# A helical minibinder at the surface loops of a PAAR protein

Our target is a PAAR domain-containing protein from Acinetobacter: MASPYITIGCPTTGGGQVISGNSAFLIDGIAIACVGDKATCPAHKTVSTIVSGDPNMQVMGKSAARVNDSLSCGCKLLPKQSLVNQG

Our starting design is a minibinder of 91 residues: PDAFSRVLRYLNRAMMSTSPAEMRELIREAVDAARRAAGGFRGRDRERLERMARTYLERLERVDSGSDLRRVAHRFMSDLFRMANELAARS

In silico complex, binder last:
């Protein structure tokens, strides 16, 4: 059950987006986000923290975050809008 | 490192796909991108990346299902992350 990894700018279910990452690891030129990185959350009126990730995919000792991983506010991480429903 | 950025793009796209044909093509593109990236390395690092590309091309040819293709992509990413962590630790 492999899910795509998250970068800065990826949206959240709370209408926010990821705002920090680790620039040492880039996907398509954009820093990957990990546990401990931050995302805005308009729904909860807060800046939230990524709290789950892939334990088998470490970035400088922190787990890389995936689509559907959790934020501390209860929202989930979503993929960038480059992908539409594939049937 | 920035050297793996394109390889990781192809693999991330493969894991997002629901089409085995698309997954296979994206993983092949990742293999080719890894071979090109190896040209920017020397010695053991170059050999490691070249061996990685060869290994994943061979694995790609041995699997058919979307779940196995997605697993191949994930394992390739794991090896790249491990290599990138080691490179960063040396700087």
């Amino acid at each position: 059950m492999a899910s795509p990894y998250i970068t800065i700018g990826c949206p959240t279910t709370g209408g926010g987006q990821v705002i920090s990452g680790n620039s040492a690891f880039l996907i398509d030129g954009i820093a990957i986000a990990c546990v401990g990185d931050k995302a805005t959350c308009p729904a909860h009126k807060t800046v939230s923290t990524i709290v789950s990730g892939d334990p088998n995919m470490q970035v400088m000792g922190k787990s890389a975050a995936r689509v559907n991983d959790s934020l501390s506010c209860g929202c989930k991480l979503l993929p960038k809008q480059s992908l539409v429903n594939q049937g | 490192p920035d050297a793996f950025s394109r390889v990781l793009r192809y693999l991330n796209r493969a894991m997002m796909s629901t089409s085995p044909a698309e997954m296979r093509e994206l993983i092949r593109e990742a293999v080719d991108a890894a071979r090109r990236a190896a040209g920017g390395f020397r010695g053991r690092d170059r050999e490691r990346l070249e061996r990685m590309a060869r290994t994943y091309l061979e694995r790609l040819e041995r699997v058919d299902s979307g779940s196995d293709l997605r697993r191949v992509a994930h394992r390739f990413m794991s090896d790249l992350f491990r290599m990138a962590n080691e490179l960063a630790a040396r700087s």

The site is built from target loops. P4 and Y5 lie near the target's N-terminus, a mostly hydrophobic stretch runs from A24 through F25, L26 and I27 to the acidic D28, and another offers M57, V59 and M60. The binder lays helices 1 and 4 across them.

Every structure and outcome here is a computed prediction, with no laboratory measurement behind it. We compare each mutant with its parent, the best design so far.

## The faces of helices 1 and 4

We begin on helix 4 with M77Y/N85M, which is predicted to bind far worse. The parent's M77 rests against target Y5, while its N85 hydrogen-bonds to the target backbone at Q58 and M60. The mutant cannot be placed reliably, so we can only infer that tyrosine is too bulky or that the lost amide matters.

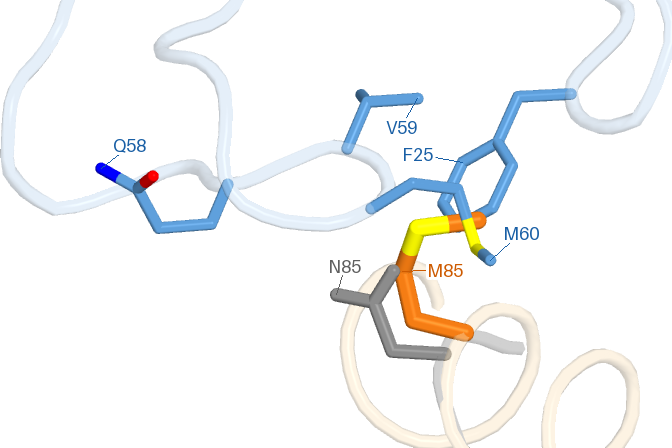
N85M laid onto the parent's pose near target F25, Q58 and M60, with the old side chain gray, the new one orange and target residues blue. Only one of the repeated predictions is pictured each time, with dashes for its possible hydrogen bonds; the text follows the consensus of the predictions, so the two can differ.

P1Q/M15A/H74M also gives a large predicted loss. Binder P1 only grazes the target, but M15 and H74 both cover target A2 and Y5, and the histidine hydrogen-bonds to target Y5 and D54. No dependable pose emerges; plausibly, alanine covers too little and methionine cannot replace those bonds.

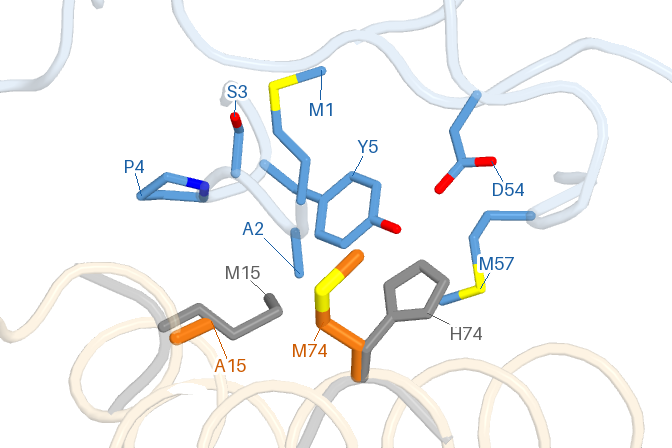
H74M and M15A on the parent's pose, with target A2, P4, Y5 and D54.

R9F/S78D/A84N is predicted to weaken binding. Phenylalanine still touches target D28 but cannot form arginine's salt bridge, and the new aspartate puts a charge against target M57. Either could outweigh the hydrogen bond that binder N84 gains to the backbone of target A24.

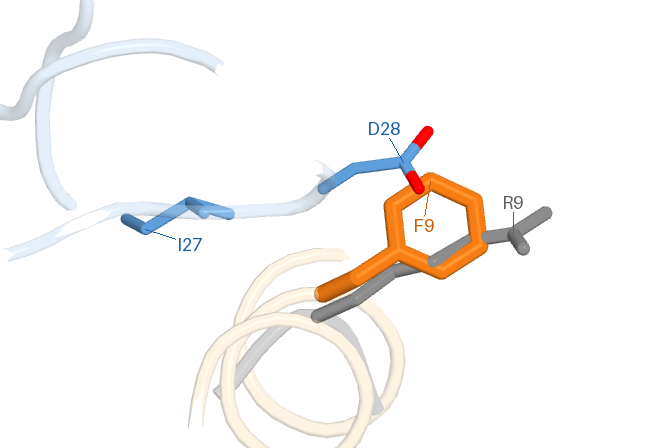
R9F beside target I27 and D28.

With R9D/N12Q/N85H, the predicted loss is large. The binder's placement becomes uncertain, but we can see likely reasons in the parent. Aspartate would face the like charge of target D28, and we disturb both backbone-binding asparagines: N85, and N12, which reaches the backbone of target Y5.

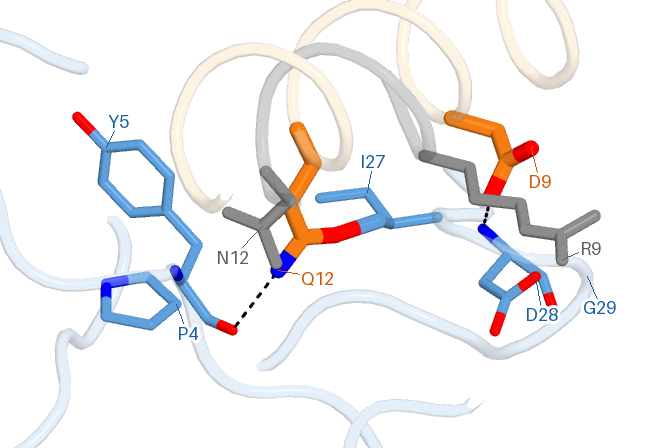
N12Q and R9D with target P4, Y5, I27 and D28.

M16K/R70W/S78N is predicted to be strongly deleterious. In the parent, these positions meet target P4 and L83, A2, and M57, respectively. A charge on a hydrophobic patch or an oversized ring might be responsible, but we have no trustworthy pose to tell us.

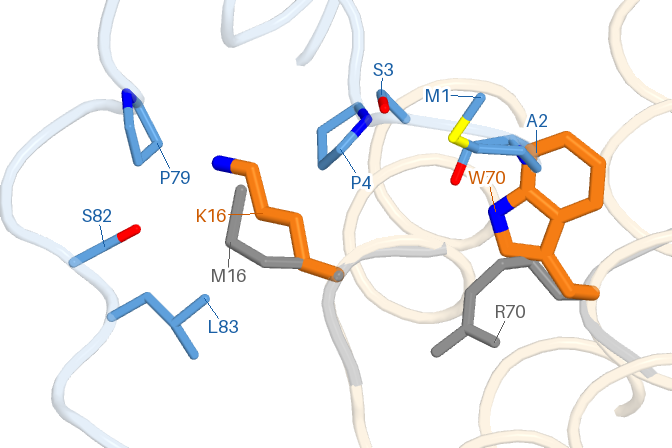
M16K and R70W overlaid on the parent's pose near target A2, P4 and L83.

Next, M77L/A88G is predicted to bind worse. Branched leucine may fit target Y5 less well than flexible methionine, while glycine removes the methyl group touching target M60 and may loosen helix 4. How this mutant sits is unresolved.

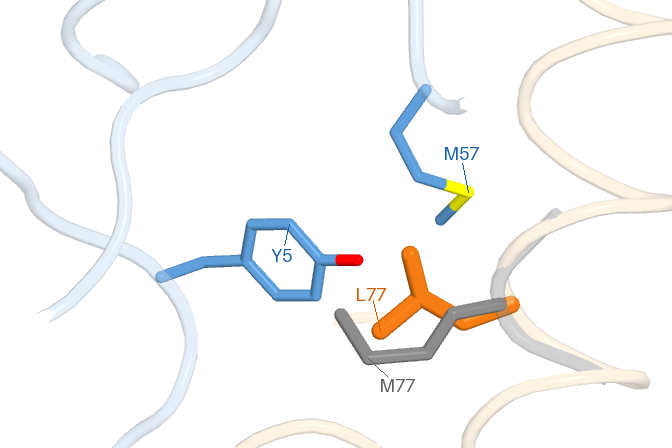
M77L next to target Y5 and M57.

S5M/M16L/M77H is predicted to weaken binding greatly. The binder's small S5 nestles against target L26 and hydrogen-bonds to the target backbone at D28 and G29. Methionine may crowd that turn, though without a reliable pose we could equally suspect the changes facing target P4 and Y5.

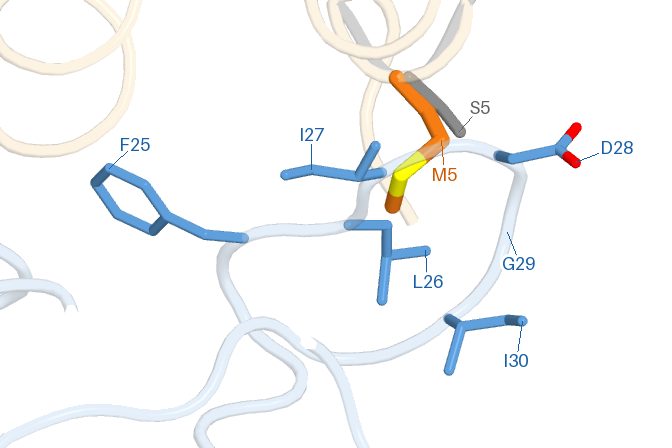
S5M on the parent's pose, alongside target L26, D28 and G29.

## Around target F25 and D28

R9K/A84G is predicted to bind better. Lysine preserves the salt bridge to target D28, and glycine nearly gives up alanine's contact with target F25. These contacts do not explain the gain. Both changes go forward in the new parent.

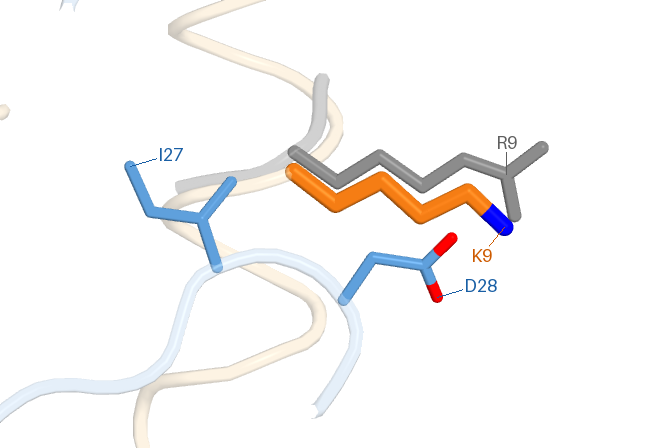
R9K with target I27 and D28.

For P1S/D2N/N12Y, we get a large predicted loss. The parent's P1 sits at the fringe and its D2 touches target L26, whereas N12 fits among target P4, Y5 and I27. Tyrosine may be too large to preserve that fit and its backbone hydrogen bond, although the mutant's position is too uncertain to check.

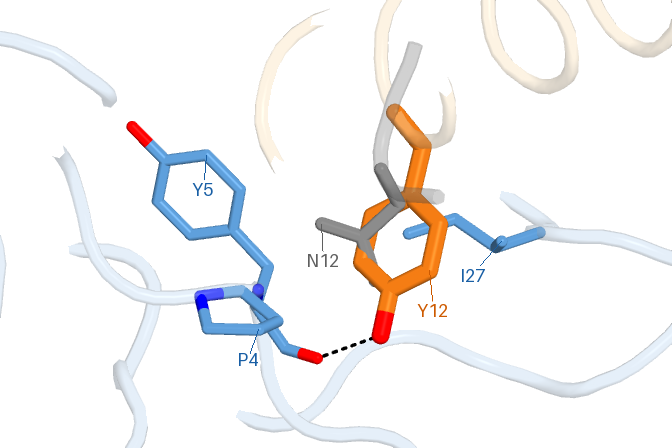
N12Y among target P4, Y5 and I27.

F81Y/N85S is predicted to be very harmful. Tyrosine keeps phenylalanine's target neighbours, F25, I32, M57 and V59, but brings a hydroxyl into that greasy patch, probably at a cost. The shorter serine bonds to the backbone of target M60 but no longer to Q58. On helix 1, binder L8 leaves target I27, K9 loses its salt bridge, and S5 loses its backbone-to-backbone bond.

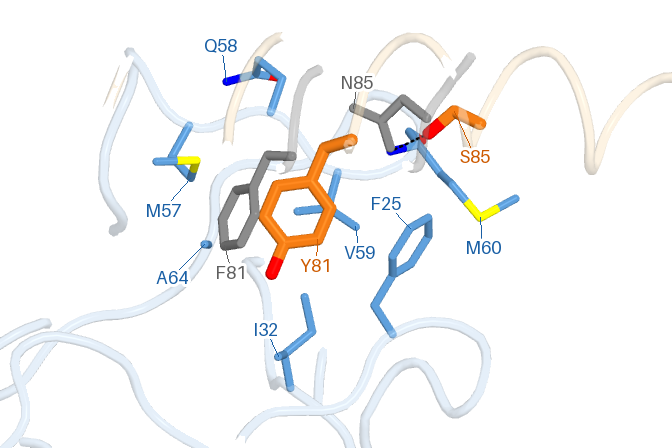
F81Y and N85S with target F25, I32, M57, V59 and M60.

M15Q/R70K/A88I is predicted to be neutral. Binder position 15 trades target Y5 for P4, lysine scarcely reaches target A2, and isoleucine extends from target M60 onto A24 and F25. Gains and losses may cancel, and we keep the parent.

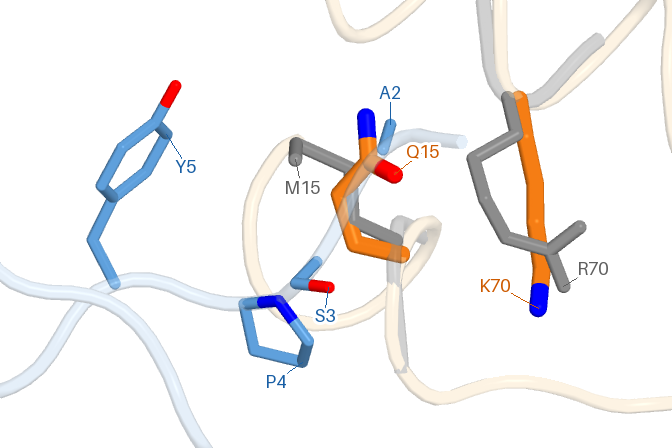
M15Q and R70K near target A2, S3, P4 and Y5.

D2N/A88I brings a predicted gain and becomes the parent. Asparagine stays against target L26, while isoleucine spans target F25 and M60, where alanine reached only M60. Fuller hydrophobic coverage is an appealing explanation, but we have also removed a negative charge and cannot separate the effects.

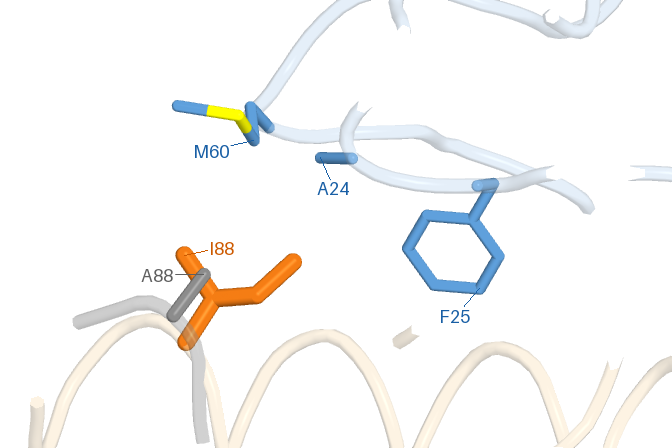
A88I beside target A24, F25 and M60.

## Helix 1 and the target's N-terminus

S5H/M16I/R70Y is predicted to bind much worse. Histidine keeps the backbone pairing with target D28 but loses serine's side-chain bond to it. Isoleucine retains target P4 and lets go of P79. Tyrosine still meets target A2, yet the binder's nearby H74 stops packing against target A2 and Y5, so the damage may be spread out.

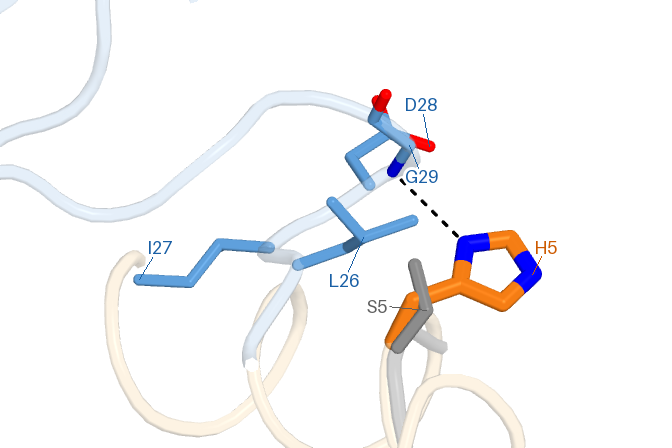
S5H with target L26, I27, D28 and G29.

P1S/M15L/Y56H is predicted to be beneficial, and we carry all three changes forward. Leucine covers target S3, P4 and Y5, though no longer A2. Serine gives up proline's contact with target F25, and binder position 56, on helix 3, has no lasting target contact before or after. Binder F81 picks up target A64, but the contacts offer no clear cause.

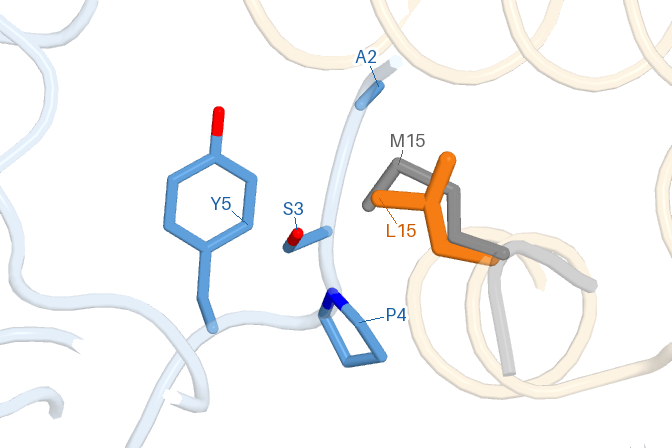
M15L against target A2, S3, P4 and Y5.

A large predicted loss follows from L15R/M16Q/S17A. Arginine finds a hydrogen bond to the backbone of target S3, glutamine stays on target P4, and binder position 17 remains off the interface. However, the binder shifts, and its H74 loses the hydrogen bond to target Y5. Polar side chains may suit this patch poorly, though glutamine at binder position 15 was tolerated in an earlier mutant.

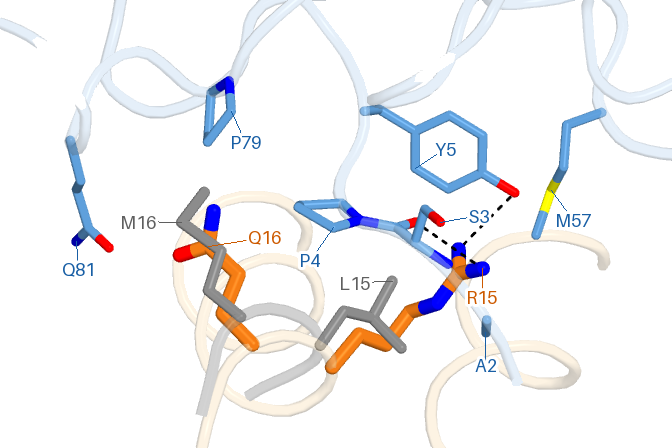
L15R and M16Q near target S3, P4, Y5 and P79.

L8F/N12Q/M16F is predicted to be highly deleterious. The rings at binder positions 8 and 16 add contacts with target F25 and P79, respectively, and glutamine retains the bond to the backbone of target Y5. Binder L15 loses target S3, which hardly explains the result. Perhaps the larger side chains fit only with strain.

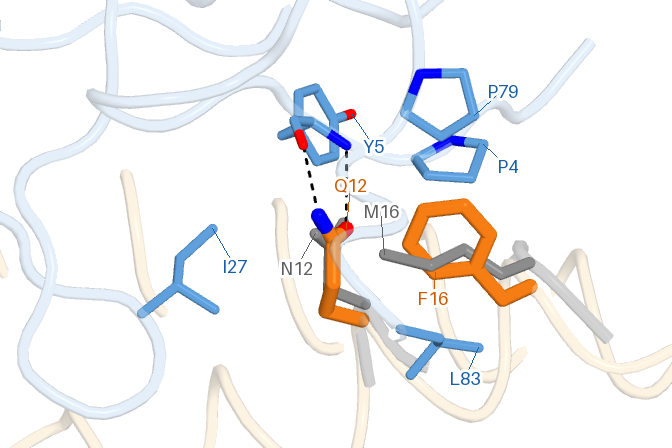
N12Q and M16F with target P4, Y5, I27 and P79.

## Helix 4 and the patch between target F25 and M60

N2Y/F81I/I88V is predicted to strengthen binding, giving us a new parent. Tyrosine lies against target L26, isoleucine keeps target F25, M57 and V59 while releasing I32 and A64, and valine still spans target F25 and M60. Binder S1 now pairs backbones with target A24, and binder M77 reaches target M57, although L15 withdraws from target S3 and P4. Smaller side chains may let helix 4 settle differently, but no single change can take the credit.

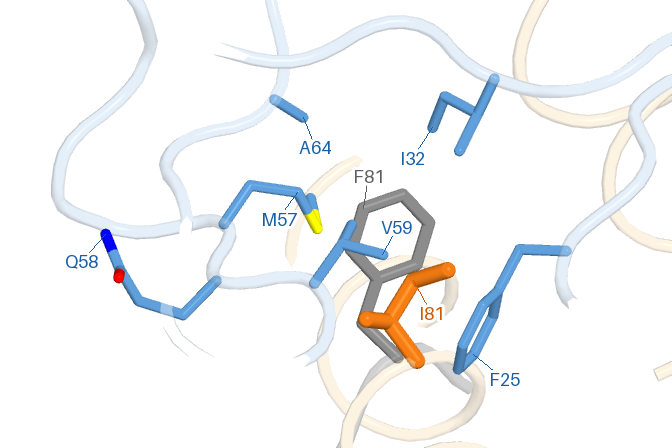
F81I among target F25, I32, M57, V59 and A64.

F4Y/L8F/I81E is predicted to bind far worse. The parent's F4 only brushes target L26, its L8 rests on target I27, and its I81 sits in the hydrophobic patch. We get no reliable pose. Burying glutamate's charge is a likely cost, though L8F has appeared in another large loss and may contribute.

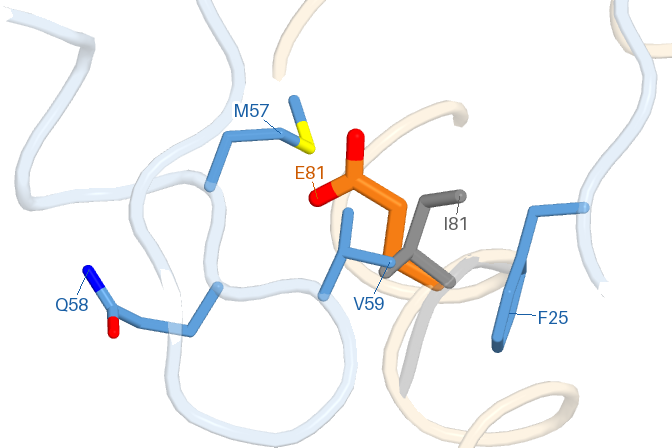
I81E laid onto the parent's pose with target F25, M57 and V59.

F4Y/R70N/V88L is predicted to be harmless, with no clear gain, so the parent stays. Tyrosine remains at the margin, asparagine bonds to the backbone of target A2, and leucine adds contact with target A24. Binder S1 loses its backbone bond to that same A24, which may offset the additions.

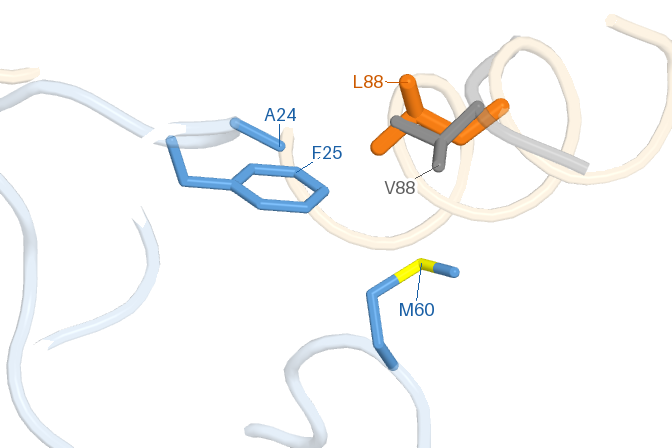
V88L beside target A24, F25 and M60.

## The whole interface

Our best design carries P1S/D2Y/R9K/M15L/Y56H/F81I/A84G/A88V. It is predicted to bind far better than the start, and its interface is modelled with confidence.

Here is its sequence: SYAFSRVLKYLNRALMSTSPAEMRELIREAVDAARRAAGGFRGRDRERLERMARTHLERLERVDSGSDLRRVAHRFMSDLIRMGNELVARS

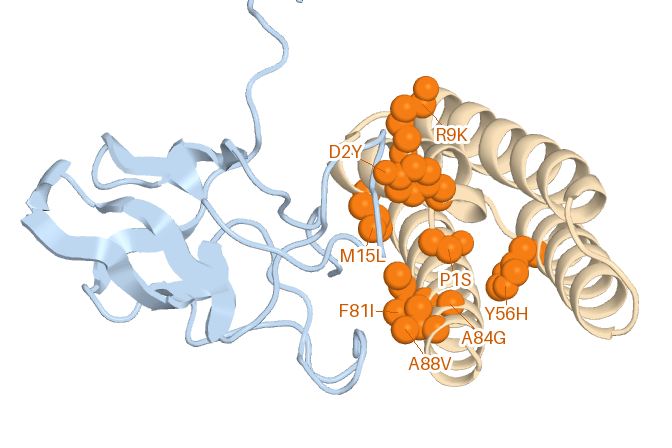
The final complex, with the target pale blue, the binder pale orange and side chains that differ from the start as orange spheres.

So what does this target want? Because the changes came in groups, our answers are inferences. The predictions favor compact polar residues that reach the target's loop backbone: binder S5 for target D28 and G29, binder N12 for target Y5, and binder N85 for target Q58 and M60. They also favor keeping binder H74, which bonds to target Y5 and D54, and a positive charge at binder position 9 near target D28, although the final model shows no salt bridge there.

Around these, the predictions favor medium-sized hydrophobic side chains. Binder L8 covers target I27, while binder L15, M16 and M77 share target P4 and Y5. Binder I81 and V88 occupy the patch formed by target F25, M57, V59 and M60, with position 88 tolerating several aliphatic shapes.

The predictions argue against an acid facing target D28, a charge or hydroxyl at binder position 81, and larger replacements at binder positions 5, 8 and 12. At this site, they favor preserving a close, hydrogen-bonded fit over simply adding contacts.